The starting design is a 73-residue minibinder with three helices, set against a FLYWCH-type domain-containing protein from aphids (Aphidinae). The target sequence may be a single domain of that protein.

Target: MEIVKTNNGGNKICFNGHMYVIKHLGKNKITWCCMKASFLKCTGTMYTELQHDNPVEKNPHYHLPDKEEIKVTKCIQKMKDQVTSSRMINPVEIFTENVSQIETATKDRMPTEDPVKRMLRRQRSKNCPINSTMIEARR

Starting design: MFLIEFRDEETEKEILNLYGKIQYFADDVADDPEIYKEVQKLGAQLIEVLEKVSPELAEDFRKDINEFLEENQ

Co-folded model of the target and the binder:
């Protein structure tokens, strides 16, 4: 079981090839629903304790598990983390290095390079208010 | 249709692949015209595949992605 951040800073949970988001924060447990619930009308659900322990699948999914999607999601999150922690490495280098480290099957599932690089540049700008003002004066 | 039944694993994998790629860029569509175009392209490809399997799901997704793109112009 793995925890991955959402684009909005919330948590996703990955378990047995499926990704989940919080449906309900209960008194003693968290109910998670499938990320594809809206798209595929999937009723896949699971429970954990409040500390994300003891995962228990409740309702089955209506679609195949997708381990490659999880690998791509983690790879993209790693790129986002790298672009915010280091202002010296450009998005081209971040993308190329991370893609070189993943398996061919996972590479086939990656989005194309140009949109990813644009997303990384935007991520960096959100986390650099002072440098944004000074950068346009230099180039 | 409440439940989705795919005809085969390869078609389901293609659907999941296209949807996943769209999801990676959803938060950036409003701020970047090139990402907007990429999502439009991926959405059209996904609709084409969905129509072969479930015209109802294809229409639901068409409505959803058109609303999303319109809201993020």
């Amino acid at each position: 079981m793995e925890i991955v951040k959402t684009n909005n800073g919330g948590n996703k949970i990955c378990f047995n090839g499926h990704m989940y988001v919080i449906k309900h924060l209960g008194k003693n447990k968290i109910t998670w629903c499938c990320m594809k619930a809206s798209f595929l009308k999937c009723t896949g659900t699971m429970y954990t304790e409040l500390q994300h322990d003891n995962p228990v699948e409740k309702n089955p999914h209506y679609h195949l598990p997708d381990k490659e999607e999880i690998k791509v999601t983690k790879c993209i999150q790693k790129m986002k983390d790298q672009v915010t922690s280091s202002r010296m490495i450009n998005p081209v280098e971040i993308f190329t290095e991370n893609v070189s480290q993943i398996e061919t099957a996972t590479k086939d599932r990656m989005p194309t390079e140009d949109p990813v690089k644009r997303m990384l540049r935007r991520q960096r700008s959100k986390n650099c208010p002072i440098n944004s003002t000074m950068i346009e004066a230099r180039r | 249709m409440f439940l989705i039944e795919f005809r085969d694993e390869e078609t389901e994998k293609e659907i999941l692949n296209l949807y996943g790629k769209i999801q990676y860029f959803a938060d950036d569509v409003a701020d970047d015209p090139e990402i907007y175009k990429e999502v439009q392209k991926l959405g059209a490809q996904l609709i084409e595949v969905l129509e072969k399997v479930s015209p109802e799901l294809a229409e639901d997704f068409r409505k959803d992605i058109n609303e999303f793109l319109e809201e993020n112009q």

The binder's first helix makes most of the contacts, running from target Leu64 past Lys36, Phe39 and Arg109 to Pro115 and Arg122. The other helices add nonpolar contacts with target Phe39, while binder Asp32, in a connecting loop, forms salt bridges with target Arg118 and Arg122.

All structures and binding effects here are model predictions, so experiments might show something different. Each design is built on the best so far, called the working design, and compared with it. Changes are always to the binder, and the partners named for them belong to the target.

Is the design with Leu3Phe, Tyr19His and Ile35Asp a stronger binder? Yes, it is predicted to be stronger, and it becomes the working design. In the first helix, His19 keeps tyrosine's contact with target Phe39 and now hydrogen-bonds to Lys36. In the second, Asp35 trades packing on target Pro115 for a salt bridge with Arg118. Phe3, in the opening loop, loses touch with Tyr62. The new polar pairings plausibly help, though neither is tested alone.

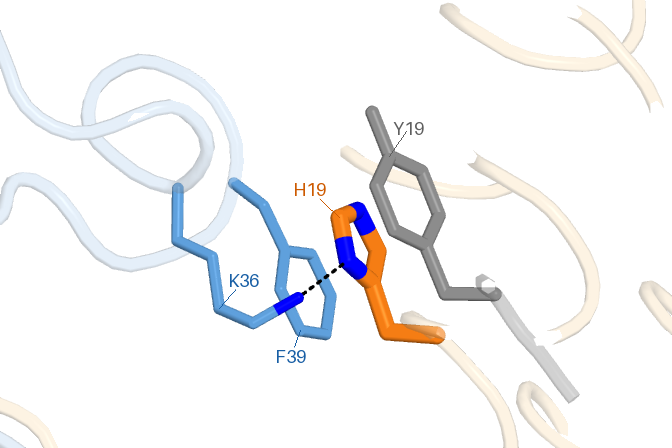
Tyr19His beside target Lys36 and Phe39, with the old side chain gray, the new one orange and target residues blue. Throughout, dashed lines are the polar contacts of just the one model drawn; the text goes by what most predictions agree on, which may be fewer bonds.

Would you agree that Met1Asn, Lys13Arg and Leu16Asn make a better binder? The prediction disagrees: it binds worse. Position 1 has no steady contact either way. In the first helix, Arg13 loses lysine's packing on target Leu64, and Asn16 only grazes the surface where leucine rested against Lys36, His63 and Leu64. Thinner packing here may be the cost.

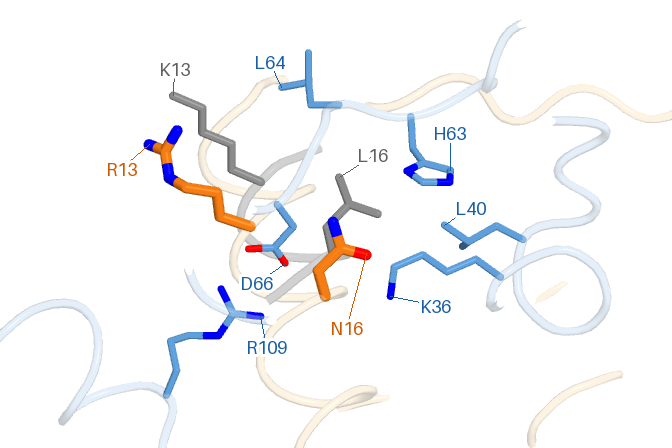
Leu16Asn and Lys13Arg near target Lys36, His63 and Leu64.

Does the design with Glu9Ile, Glu12Lys and Lys13Leu hold the target more tightly? Seemingly not; its predicted grip loosens greatly. All three original first-helix residues lie against target Leu64, and Glu12 also hydrogen-bonds to its backbone. Ile9 hardly reaches it, while Lys12 and Leu13 make no steady contact. Lysine cannot accept a hydrogen bond as glutamate does, which may contribute.

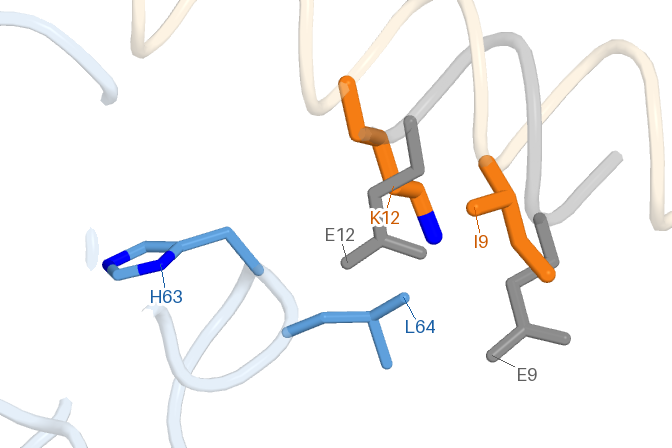
Glu12Lys and Glu9Ile near target His63 and Leu64.

Do Asn17Ser, Gln23Met and Leu57Phe give a stronger binder? Yes, stronger in the prediction, and all three carry forward. In the first helix, Ser17 preserves the hydrogen bond to target Arg109, while Met23 gives up a bond to the Met35 backbone but packs against both Met35 and Phe39. The binder shifts, and third-helix Phe57 meets Leu40 and Lys41 where leucine met Phe39. Fuller coverage of this largely nonpolar loop is a likely benefit.

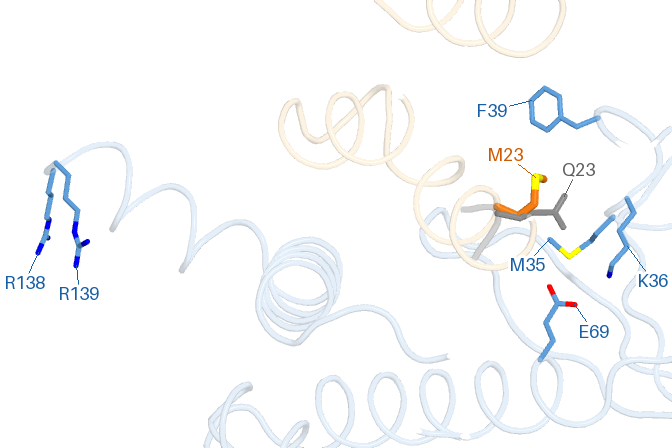
Gln23Met with nearby target residues, including Met35, Lys36 and Phe39.

Is it fair to call the Glu12Leu and Asp28Tyr design a better binder? No; it is predicted to bind far worse. Leu12 loses glutamate's hold on target Leu64. Late in the first helix, Tyr28 still reaches Asn7 and adds Lys80, but a neutral ring cannot replace aspartate's salt bridge with Arg122. The binder shifts, perhaps because polar anchors go at both ends of the helix.

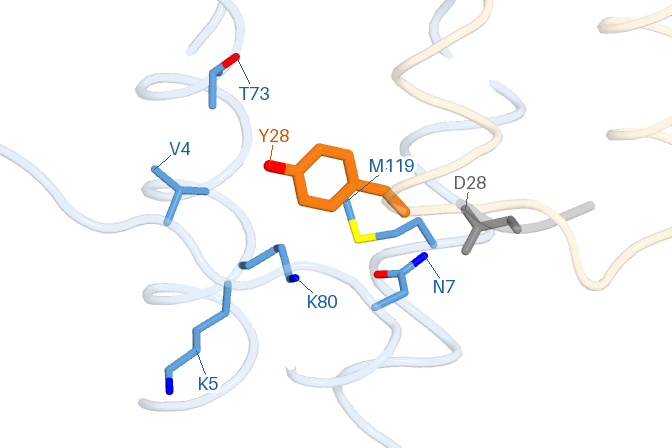
Asp28Tyr near target Asn7, Lys80 and Met119, with the old binder laid onto the new pose.

Do Phe3Leu, Glu12Ala and Asp27Pro tighten the hold? Seemingly not; the modelled grip loosens. Phe3 touches target Tyr62 in the current pose, and leucine does not. Ala12 loses Leu64. Pro27 merely brushes Asn7, where aspartate packed while bonding to Asn8 through a backbone hydrogen bond. Proline may also strain the first helix.

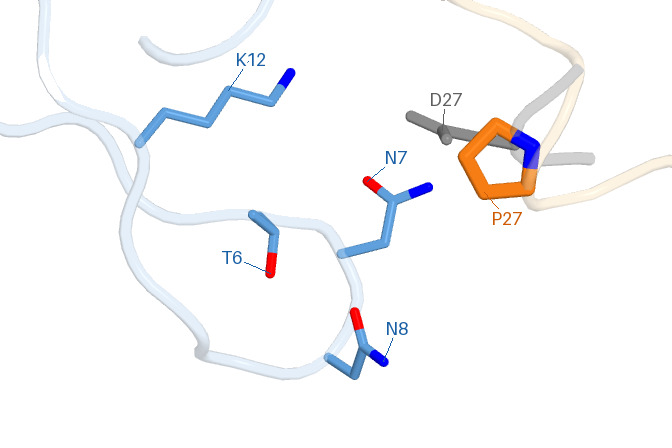
Asp27Pro beside target Asn7 and Asn8.

Is the design with Leu16Trp and Asp32Trp a stronger binder? No, it is predicted to be weaker. Trp16 adds target Leu40 to leucine's contacts, but nearby Glu12 loses Leu64. In the connecting loop, Trp32 rests on Arg122 without aspartate's salt bridges to Arg118 and Arg122. Extra bulk appears to be a poor trade for charge pairing.

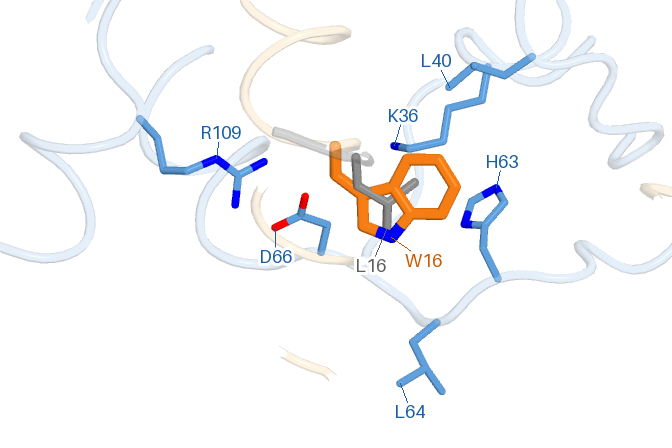
Leu16Trp among target Lys36, Leu40 and His63.

Would you agree that His19Tyr, Asp27Pro and Asp28Leu improve binding? The prediction disagrees: binding is far worse. No reliable pose emerges, so the new contacts are unknown. Before, His19 packed on target Lys36, Phe39 and Leu40, both aspartates met Asn7, and Asp28 paired with Arg122. Disturbing the middle and end of the first helix together may be too much.

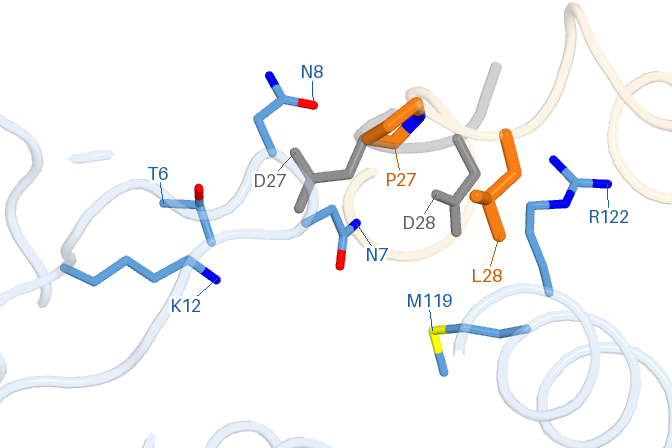
Asp28Leu and Asp27Pro near target Asn7, Asn8 and Arg122.

Does the design with Met23Glu, Phe57Leu and Ile65Val grip more tightly? Seemingly not; its predicted hold is much looser. Glu23 loses methionine's packing on target Met35 and Phe39. In the third helix, Leu57 only skims Phe39 and Leu40, and Val65 falls away from Phe39. Charged or smaller side chains probably cover this greasy patch poorly.

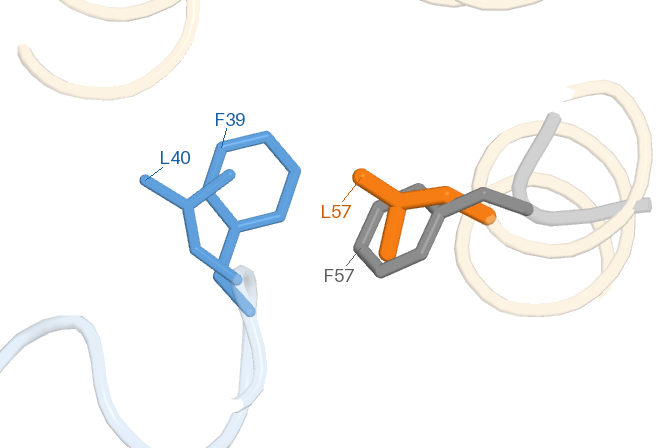
Phe57Leu near target Phe39 and Leu40, with the old binder laid onto the new pose.

Do Glu12Ala and Asp32Ser make a stronger binder? No, a far weaker one is predicted. Ala12 cannot hydrogen-bond to the target Leu64 backbone as glutamate does. Ser32 scarcely meets Arg118 and loses the salt bridges, and the binder shifts. Since a large and a small neutral residue both accompany losses at position 32, the missing charge is a reasonable suspect.

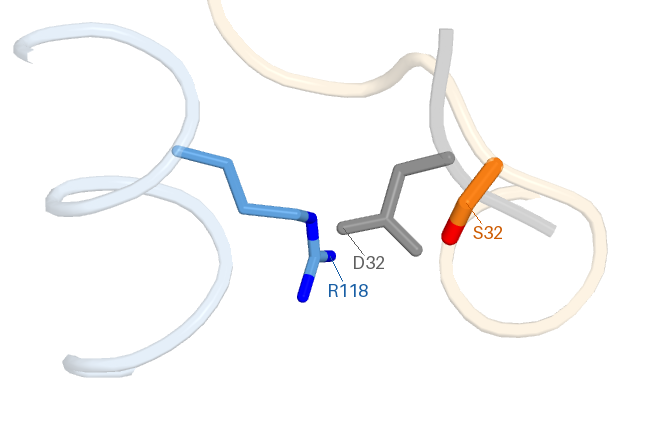
Asp32Ser beside target Arg118, with the old binder laid onto the new pose.

Is it fair to say His19Arg and Phe68Trp give a better binder? No; predicted binding is far worse. His19 and third-helix Phe68 both lie against target Phe39, and their replacements yield no dependable pose. Larger side chains may crowd the site, and arginine would bring positive charge close to target Lys36.

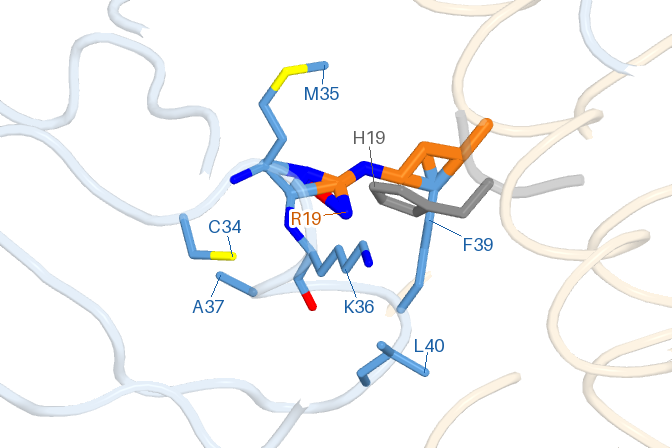
His19Arg near target Lys36, Phe39 and Leu40.

Do Leu16Tyr and His19Met hold the target more tightly? Seemingly not; the computed grip loosens sharply. Tyr16 swaps packing on target Lys36 and His63 for a backbone hydrogen bond with Arg109, and Glu12 loses Leu64. Met19 touches the same residues as histidine, so contacts alone reveal no fault at that position.

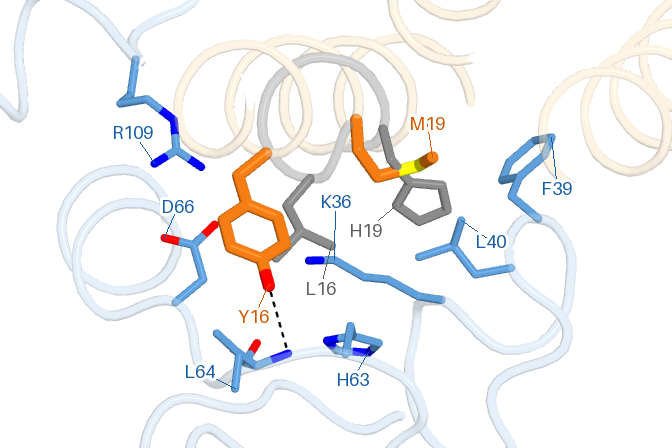
Leu16Tyr and His19Met near target Lys36, Phe39, His63 and Arg109.

Is the design with Ser17Asn, Lys21Arg and Ile22Val a stronger binder? No, it is predicted to bind about as well, so the working design stays. In mid-helix, Asn17 hydrogen-bonds to target Arg109 just as serine does. Arg21 loses lysine's bond to the Asp108 backbone, and Val22 loses a faint touch on Phe39. The binder shifts, and new packing by its opening loop on Leu40 may compensate.

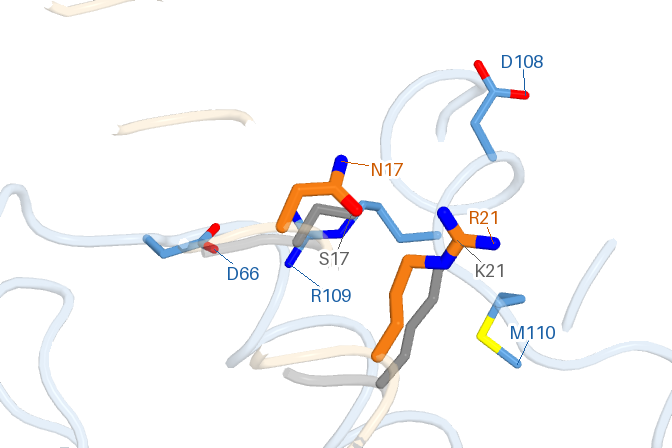
Ser17Asn and Lys21Arg beside target Asp108 and Arg109.

Would you agree that Phe6Leu, Glu34Asn and Ile65Val make a better binder? The prediction disagrees: it binds far worse. Leu6, in the opening loop, loses light contact with target Tyr62 and His63. Second-helix Asn34, shorter than glutamate and uncharged, hardly reaches Arg118, and Val65 again leaves Phe39. Modest losses at separate sites may add up.

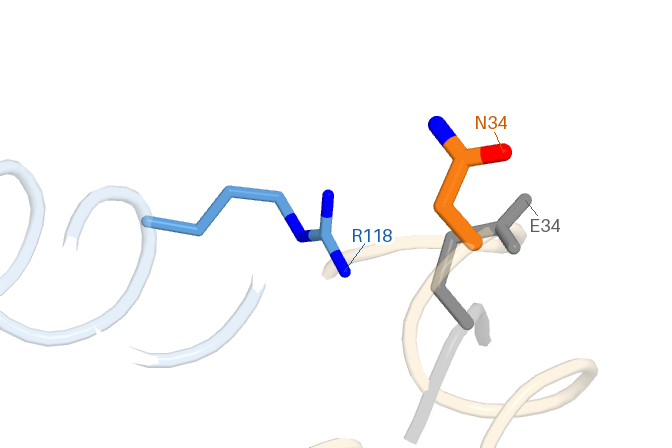
Glu34Asn beside target Arg118.

Do Ser17Asp and His19Tyr tighten the grip? Seemingly not; the predicted hold is far looser. Ser17's bond to target Arg109 and His19's packing give way to a complex with no trustworthy pose. Aspartate might seem a natural partner for arginine, but it cannot be judged separately here. Both designs that restore Tyr19 lose a clear pose, casting suspicion on the larger ring.

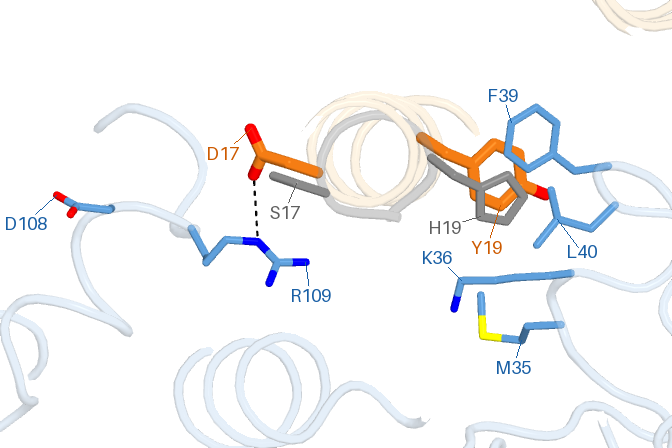
His19Tyr and Ser17Asp near target Lys36, Phe39 and Arg109.

Is the design with Lys21Tyr, Phe25Ile and Glu34Asp a stronger binder? No, it is modelled as far weaker. Tyr21 leaves target Asp108 and Arg109 to pack on Met110 and Pro111 and bond to the Thr112 backbone. First-helix Ile25 keeps the Pro115 contact, but the shorter Asp34 only brushes Arg118. The binder shifts and loosens around Leu40, which may outweigh the new contacts.

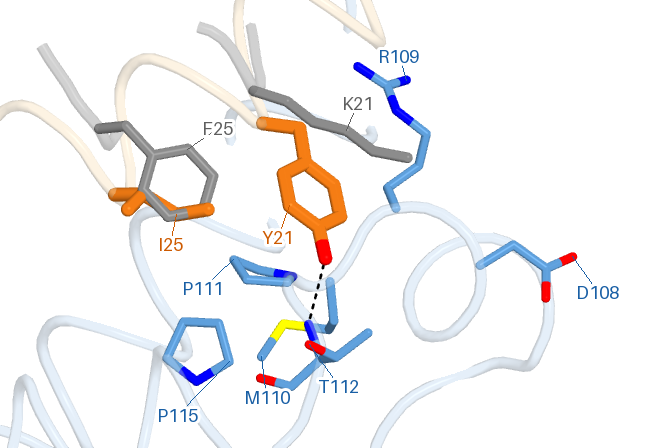
Lys21Tyr and Phe25Ile near target Arg109, Pro111, Thr112 and Pro115.

Can the Leu16Ile and Phe25Met design be called a better binder? No; it is expected to bind far worse. Ile16 keeps target Lys36 and trades His63 for Leu40, while Met25 still lies on Pro115. These mild swaps explain little directly, though the binder shifts and His19 loses Lys36 and Leu40.

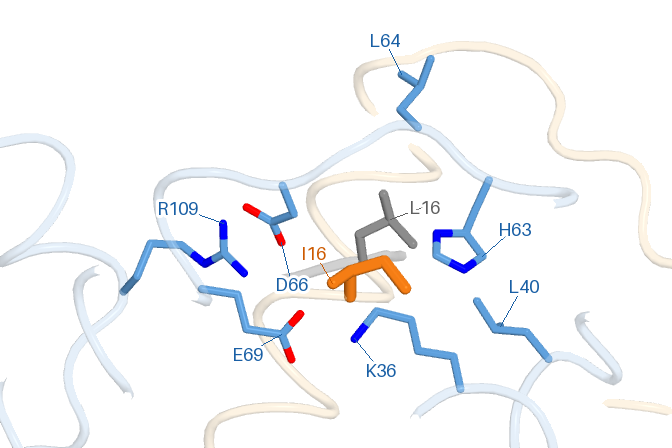
Leu16Ile among target Lys36, Leu40 and His63.

Do Met1Asn and Leu16Asn hold the target more tightly? Seemingly yes, by the prediction, and both carry forward. Where methionine had no steady contact, Asn1 hydrogen-bonds to the target Lys41 backbone and packs on Tyr62. Asn16 exchanges packing on Lys36 and His63 for a backbone hydrogen bond with Arg109, while Ser17 loses its own bond there. This pair fared worse alongside Lys13Arg in an earlier working design, so its value seems to depend on its surroundings.

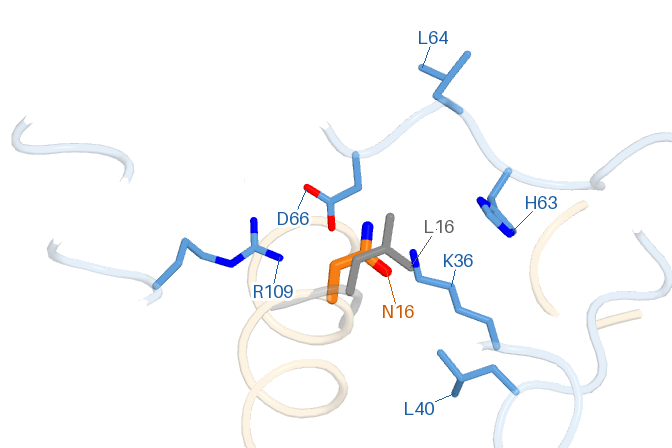
Leu16Asn near target Lys36, His63 and Arg109.

Is the design with Tyr24Ile and Glu34Asp a stronger binder? No, it is predicted to be far weaker. First-helix Ile24 still packs on target Ile76 and Pro111, and Asp34 still meets Arg118, so their partners do not explain the drop. Elsewhere, Asn16 loses its bond with Arg109 and His19 leaves Lys36, hinting that the smaller side chains seat the helix differently.

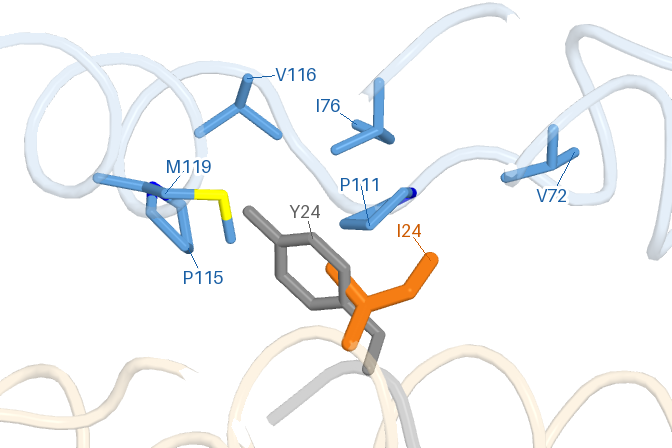
Tyr24Ile near target Val72, Ile76 and Pro111.

The best design overall carries Met1Asn, Leu3Phe, Leu16Asn, Asn17Ser, Tyr19His, Gln23Met, Ile35Asp and Leu57Phe. It is predicted to bind far better than the start, with a confidently modelled interface.

Final design: NFFIEFRDEETEKEINSLHGKIMYFADDVADDPEDYKEVQKLGAQLIEVLEKVSPEFAEDFRKDINEFLEENQ

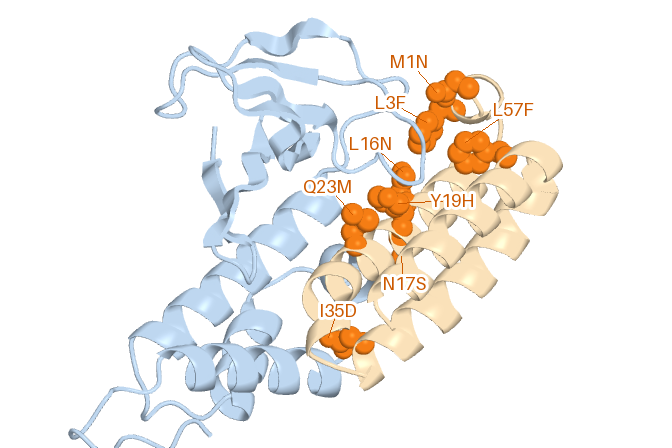
The final complex, with the target pale blue, the binder pale orange and side chains that differ from the start as orange spheres.

The predictions favor a binder that covers the target loop around Phe39 and Leu40 with substantial nonpolar side chains: Met23, Phe57, Phe61, Ile65 and Phe68, joined by Phe3 and Ile15. Histidine suits position 19 beside this loop, as every design replacing it fares far worse. Aromatic Tyr24 and Phe25 are favored against target Ile76, Pro111 and Pro115.

They also favor acidic residues facing target Arg118 and Arg122, with aspartate at binder positions 28, 32 and 35 and the longer glutamate at 34. Near target Arg109, small polar residues can serve at 16 and 17, and Asn1 can reach the Lys41 backbone. Glu12 looks worth keeping, although it makes no steady contact in the final design.

The predictions weigh against removing those acidic groups, shrinking or charging the side chains around target Phe39, and placing bulky rings at binder position 16 or proline at 27. Because every design combines changes, these preferences are firmer as a pattern than for any single residue.